Minibinder variants against the Drosophila PAF acetylhydrolase IB beta homolog

The target is the platelet-activating factor acetylhydrolase IB subunit beta homolog from Drosophila melanogaster.

Target sequence: MNPCVLPTPLPDLDGDKRWHSIHRRFISDCREKDPDVIFLGDCIFETVQDTEAWNKYFAPLHCLNFSIRDDCTEHVLWRIENGALDNVNPKIVVLHVGTNNVRNSAEEVAEGVLANVTKIRQKLPNAYIVLPSLLPRGQQPNKLREKNAKINEVVNGLTKGLYRVQTVAIDKGLVQTDGSISHHDMFDYKNLTNAGAKKILEPLYDLLSQILNENEPENDLTPSE

Starting binder: MSKPEKLEEALRNSPVLNRLVEDVDEENFVNIALVLFGYDPGDEEAIEVLRRWYRRRKAELAQ

Backbone model:
Amino acid sequence: MNPCVLPTPLPDLDGDKRWHSIHRRFISDCREKDPDVIFLGDCIFETVQDTEAWNKYFAPLHCLNFSIRDDCTEHVLWRIENGALDNVNPKIVVLHVGTNNVRNSAEEVAEGVLANVTKIRQKLPNAYIVLPSLLPRGQQPNKLREKNAKINEVVNGLTKGLYRVQTVAIDKGLVQTDGSISHHDMFDYKNLTNAGAKKILEPLYDLLSQILNENEPENDLTPSE
Amino acid sequence: MSKPEKLEEALRNSPVLNRLVEDVDEENFVNIALVLFGYDPGDEEAIEVLRRWYRRRKAELAQ
Repeated sequence: MNPCVLPTPLPDLDGDKRWHSIHRRFISDCREKDPDVIFLGDCIFETVQDTEAWNKYFAPLHCLNFSIRDDCTEHVLWRIENGALDNVNPKIVVLHVGTNNVRNSAEEVAEGVLANVTKIRQKLPNAYIVLPSLLPRGQQPNKLREKNAKINEVVNGLTKGLYRVQTVAIDKGLVQTDGSISHHDMFDYKNLTNAGAKKILEPLYDLLSQILNENEPENDLTPSE
Repeated sequence: MSKPEKLEEALRNSPVLNRLVEDVDEENFVNIALVLFGYDPGDEEAIEVLRRWYRRRKAELAQ
């Protein structure tokens, strides 16, 4: 059995119950808020919310960010099964997870992403599910970049025909022509700067805006006869 | 076990694919399963096993 599809809580290795405490706050937000967009991710989306690009593009949207660092596909899946999408009806769920599944093959991780997509669809029959591409890491070419690129390719193929499921390439522009990633985009070659965040959030925002505008009632469809 | 028998066992043991049968048509199901199990898109033996499995599962769910 592929562990990437088995709902599992994140181990509480520090003994402080941080992960479960954060999850409980997210459940509380579901009862109190009416978001248009929910983000489900890991450290990338947990950290980009503090960038200038996030404040420009996403803070004005009515969204909730349910991203927790270190999450793998099976941990996000557990959260969805345990209240993370209960009592809400967002128009869009953005799912970005899989880089932390380091012990699994690209195909196993892609199946884990698909398991999450299937569970989100079960909970939210009409939501758009948006899958931004996983990001490269490291200053120079490495196996994580190859694996993440393979995961992106497999996920794209798996989801091509699924109802209201869309991938979006957010990783382009991070790898320069010489194969390197600039510290101006990723200050430690893992975490994004404000400049790097803009590069990944801009194409995501473009897609989210397109979806949100297409689902607004059209007042100009009432012709003046 | 033969390739068809191994594939059918893998299908029975995939919670993702068993749920997905309810949401997608045969062409999409076959395409997804080929990708997940690593079969070539032109693998006619695998395709036939997947089509038979999908049709059988769809008939069972319609009851």

All structures and binding effects described here are computed predictions, not measurements.

Mutant 1. D23→Q changes a helix 2 residue that has no steady target contact in the starting binder, the initial reference. Predicted binding is far weaker. The complex cannot be modelled with confidence, so no contacts explain the loss, and the reference stays.

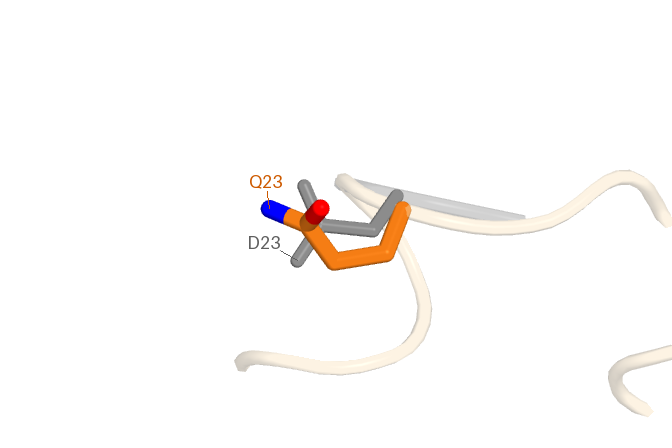
D23→Q, with the old side chain gray and the new one orange; target residues are blue in close-ups, but none is near enough to draw here. Dashes in these pictures mark polar contacts in a single prediction; only those that persist from model to model count as bonds in the text.

Mutant 2. In R19→L + N28→Q, the old arginine on helix 2 lies against target T118 and Q122 and hydrogen-bonds to Q122, while the asparagine on helix 3 bonds to the backbone of target G161. Predicted binding is essentially unchanged, and neither change is kept. Binder L19 only grazes target T118, K119 and Q122, and Q28 preserves the backbone bond. Binder L20 now meets target T118 and binder D23 meets target R121, perhaps offsetting the lost arginine contacts.

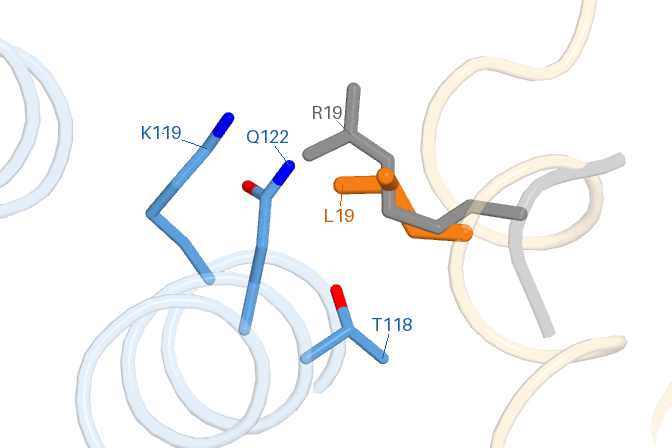
R19→L beside target T118, K119 and Q122.

Mutant 3. E9→S + P15→Q + L50→I replaces a helix 2 proline that rests on target M1, plus residues in helices 1 and 4 with no steady target contact. Predicted affinity is much lower, and the changes are dropped. No reliable pose emerges. The proline is the natural suspect as the only contact residue, but its effect is not isolated.

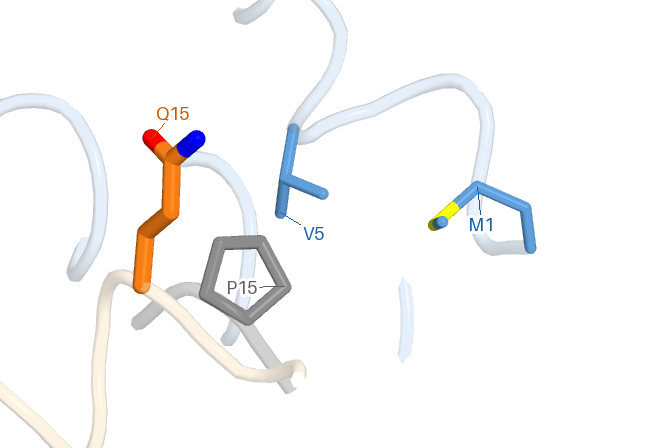
P15→Q with target M1 and V5.

Mutant 4. P15→I alters only that proline, the neighbour of target M1. Predicted binding is sharply reduced, so P15 stays. The binder again has no dependable placement. Proline restricts the backbone near the start of helix 2, and the starting design may rely on that rigidity.

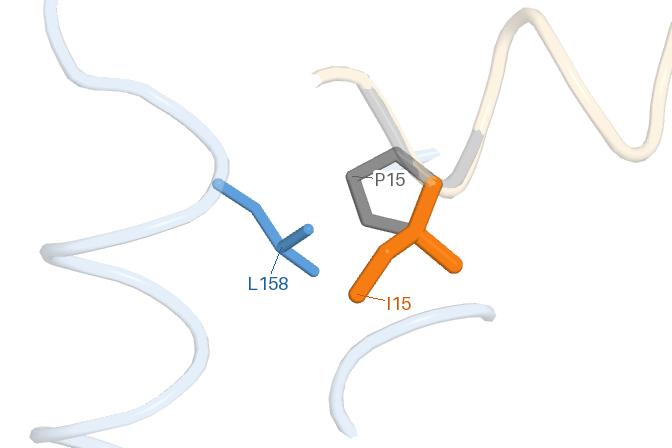
P15→I with target L158.

Mutant 5. N28→Q + N31→R changes two helix 3 asparagines, the first bonded to the backbone of target G161, the second without a steady partner. Predicted binding is far stronger, and this mutant becomes the reference. Binder Q28 keeps the G161 bond, while R31 adds hydrogen bonds to the backbone of target G157 and K160. Arginine's reach and multiple donors plausibly suit the carbonyls exposed where this target helix ends, although neither change is tested alone.

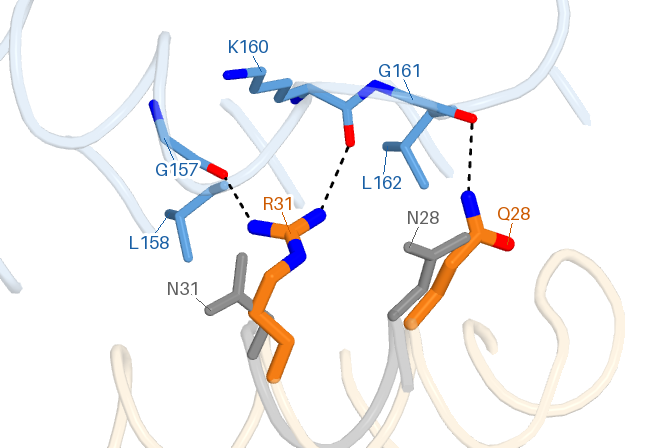
N28→Q + N31→R with target G157, L158, K160, G161 and L162.

Mutant 6. E9→S + R19→E removes a glutamate with no steady target contact and an arginine that now leans on target Q122. The pair has lower predicted affinity and is set aside. Binder E19 forms a salt bridge with target K119, while S9 makes no lasting contact. An exposed charge pair may not repay the cost of shedding water, though the serine could also contribute.

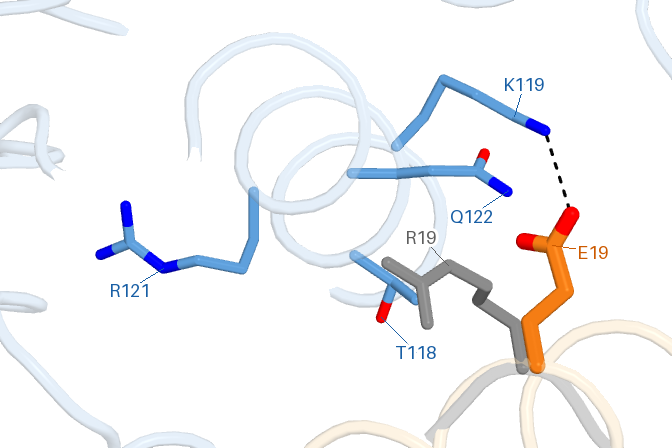
R19→E facing target T118, K119, R121 and Q122.

Mutant 7. Q28→N + R31→Q shortens both side chains that bond to the target backbone, the first at G161 and the second at G157 and K160. Predicted binding is much weaker, and the reference stands. No pose is trustworthy. At this stage the binder may depend on those bonds to fix its position.

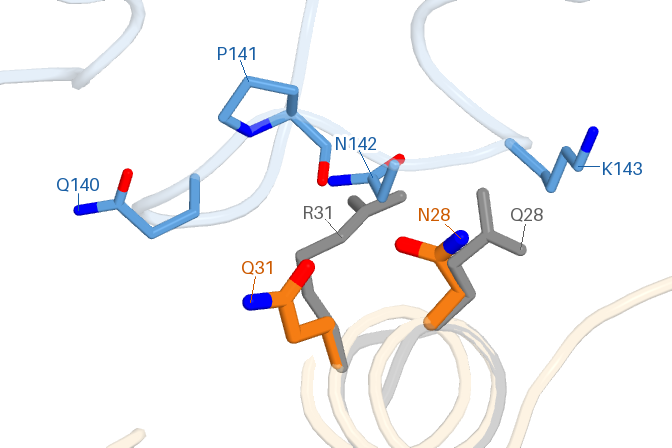
Q28→N + R31→Q with target Q140, P141, N142 and K143.

Mutant 8. R19→L, now by itself, replaces the arginine lying against target Q122. Predicted binding is improved, and L19 joins Q28 and R31 in the reference. The leucine only brushes target T118, K119 and Q122, so contacts explain little. Removing a positive charge near target K119 and R121 may help, though the lack of gain in mutant 2, without R31, suggests that the benefit depends on context.

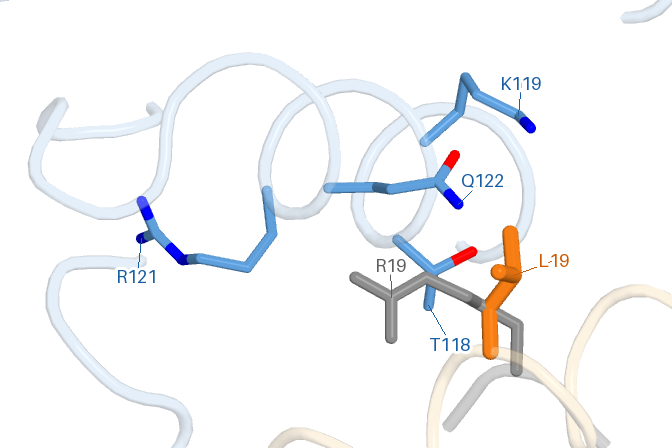
R19→L among target T118, K119, R121 and Q122.

Mutant 9. I32→V trims one carbon from a helix 3 residue in light contact with target L114, L158 and L162. Predicted affinity is far lower, so I32 is retained. Binder V32 sits against target L158, and binder V16 and R31 gain packing with target E111 and K160, respectively. These contacts do not account for the loss; isoleucine may fill space better or stabilize the helix more than valine.

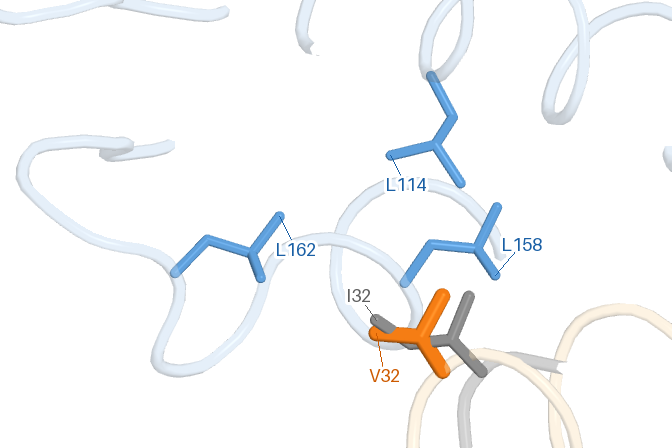
I32→V near target L114, L158 and L162.

Mutant 10. In L7→I + N13→R + D23→Q, the helix 1 leucine has no steady target contact, the asparagine skims target M1, and the aspartate skims target R121. The result is stronger predicted binding, and all three changes enter the reference. Binder I7 and R13 gain no contacts, but Q23 packs against target T118 and R121 and hydrogen-bonds to the T118 backbone. Binder L19 also settles onto target Q122, and R31 adds a bond to the backbone of target L158. The glutamine is a plausible contributor, but it is not isolated here, and mutant 1 suggests that any benefit needs the other substitutions now present.

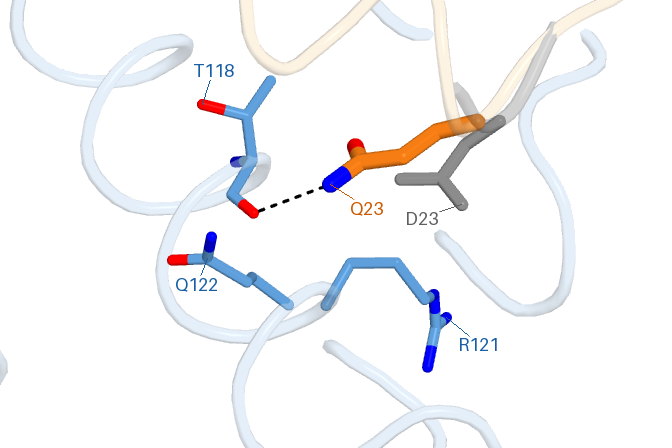
D23→Q alongside target T118, R121 and Q122.

Mutant 11. P15→Q + L50→I exchanges the proline, now resting on target V5, and a helix 4 leucine without steady target contact. Predicted affinity is about the same, and the pair is not adopted. Neither new residue engages the target. Binder I32 gains packing with target L158, while Q28 loses its bond to target G161. Compared with mutants 3 and 4, a better anchored interface may have less need of the proline.

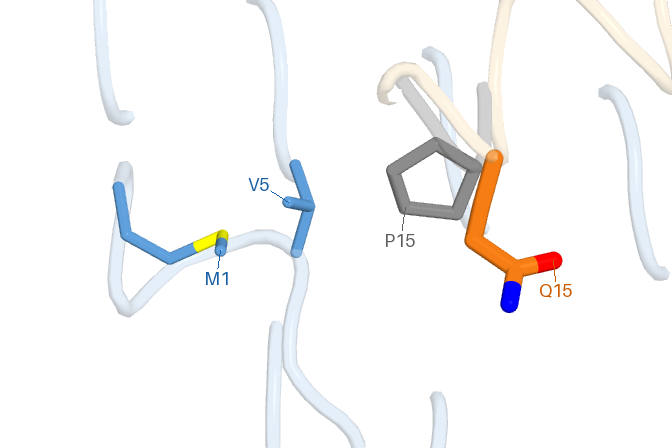
P15→Q shown with target M1 and V5.

Mutant 12. S14→H + P15→V + R31→L replaces a loop serine that grazes target E111, the proline on target V5, and the arginine bonded to the backbone of target G157, L158 and K160. Predicted binding is greatly reduced, and nothing is carried forward. Binder H14 hydrogen-bonds to target E111, but V15 and L31 find no steady partner, and Q28 trades its bond to target G161 for packing against target L162. A leucine side chain cannot donate hydrogen bonds, which may matter, but any of the three changes could be responsible.

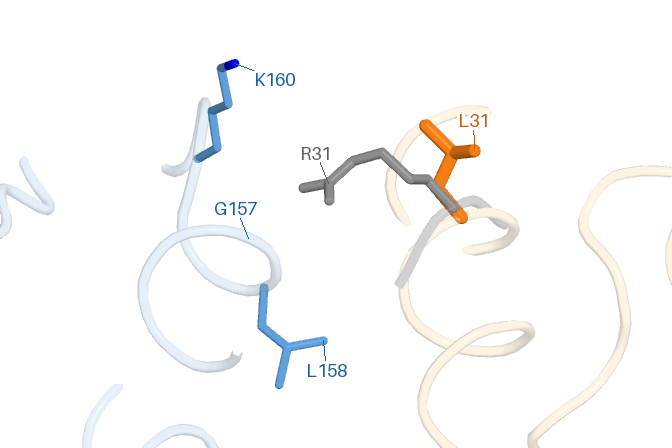
R31→L with target G157, L158 and K160.

Mutant 13. Q23→D + Q28→F + V35→Y alters three contact residues: Q23 touches target T118 and R121, Q28 bonds to the backbone of target K160 and G161, and V35 on helix 3 lies against target L158. This combination gives far weaker predicted binding and is discarded. Its binding mode is uncertain. Lost amide donors and crowding by two aromatic rings are both possible causes.

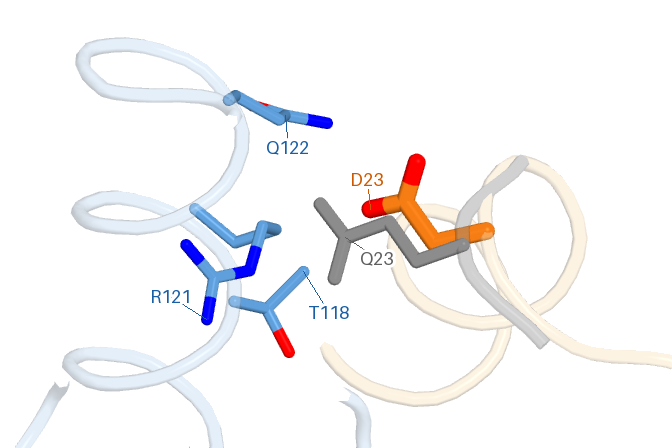
Q23→D with target T118, R121 and Q122.

Mutant 14. L36→Y enlarges a helix 3 residue nestled against target E111, L114 and L158. Predicted affinity is lower, so the leucine stays. Tyrosine reaches the same three residues, and binder R31 and I32 gain packing with target K160 and L162, respectively. However, binder P15 leaves target V5 and R31 loses its bond to target L158, suggesting that the larger ring shifts the binder.

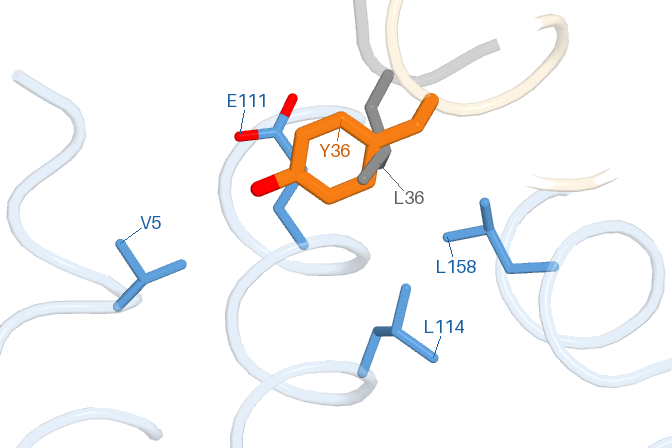
L36→Y with target V5, E111, L114 and L158.

Mutant 15. V30→I adds a carbon at a helix 3 position with no steady target contact. Predicted binding is effectively unchanged, and the reference keeps V30. The isoleucine likewise has no target partner, which probably explains the tolerance. Elsewhere, binder P15 picks up target M1 and L19 loses its packing against target Q122.

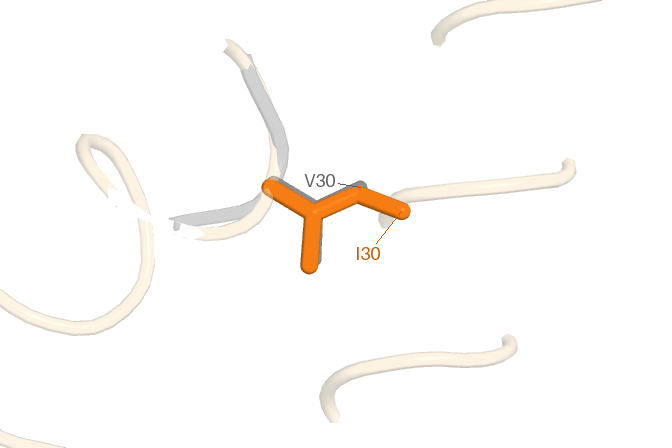
V30→I, with no target residue close enough to draw.

Mutant 16. V35→E + F37→M changes the valine on target L158 and a helix 3 phenylalanine without steady target contact. Predicted affinity holds about level, and neither change is kept. Binder E35 still lies against L158, while M37 gains no contact. Glutamate's methylene groups may supply the packing while its charge stays in water.

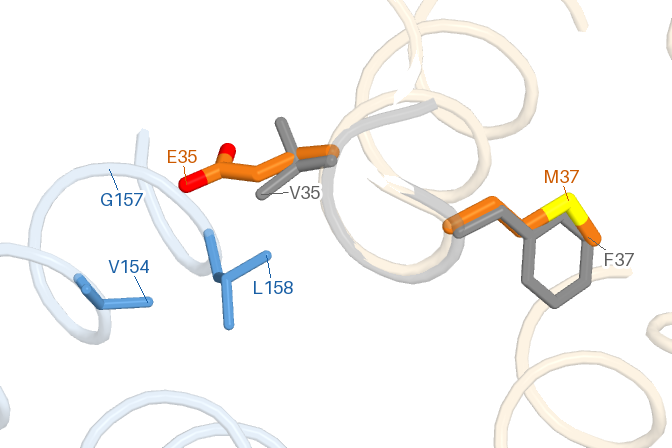
V35→E + F37→M with target V154, G157 and L158.

Mutant 17. R31→Q + A59→E replaces the arginine bonded to target G157, L158 and K160, along with a helix 4 alanine that has no steady target contact. Predicted binding is roughly unchanged, and the reference remains. Neither new side chain holds a target contact, and binder P15 moves from target V5 to M1. The contacts do not explain this tolerance. Unless E59 compensates, the interface seems less dependent on R31 than at mutant 7, perhaps because L19, Q23 and Q28 are all present.

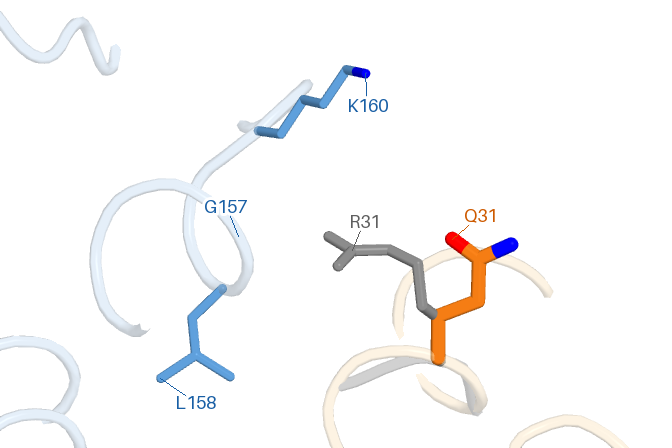
R31→Q with target G157, L158 and K160.

The best design overall is mutant 10, which carries L7→I + N13→R + R19→L + D23→Q + N28→Q + N31→R. Its interface is modelled with confidence, and its predicted binding is far stronger than that of the starting binder.

Final binder: MSKPEKIEEALRRSPVLNLLVEQVDEEQFVRIALVLFGYDPGDEEAIEVLRRWYRRRKAELAQ

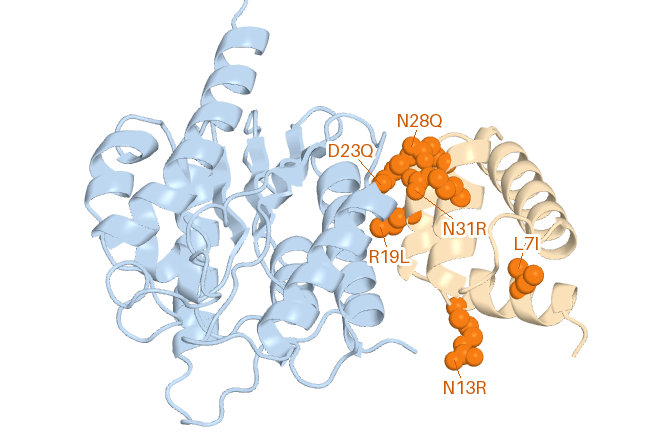
The whole final complex, with the target pale blue, the binder pale orange, and side chains that differ from the start as orange spheres.

The predictions favor a binder that covers the target's helical surface with aliphatic side chains and offers hydrogen-bond donors to the backbone beside it. On binder helix 2, V16 covers target V5, L114 and A115, and L20 meets target T118. Leucine is preferred at binder position 19, against target T118, K119 and Q122. Glutamine at 23 reaches target T118 and R121, but is favored only in company with other changes. On helix 3, the predictions favor isoleucine at 32 and leucine at 36, near target L114 and L158, while position 35 accepts valine or glutamate. Binder Q28 and R31 together supply donors to the target backbone at G157, L158, K160 and G161.

The clearest changes to avoid are valine at binder position 32 and tyrosine at 36. Glutamate at 19, leucine at 31, and aromatic rings at 28 and 35 are disfavored only on the evidence of combined changes. Binder P15 and R31 are the safer choices, although the predictions tolerate glutamine at either position once the rest of the interface is in place.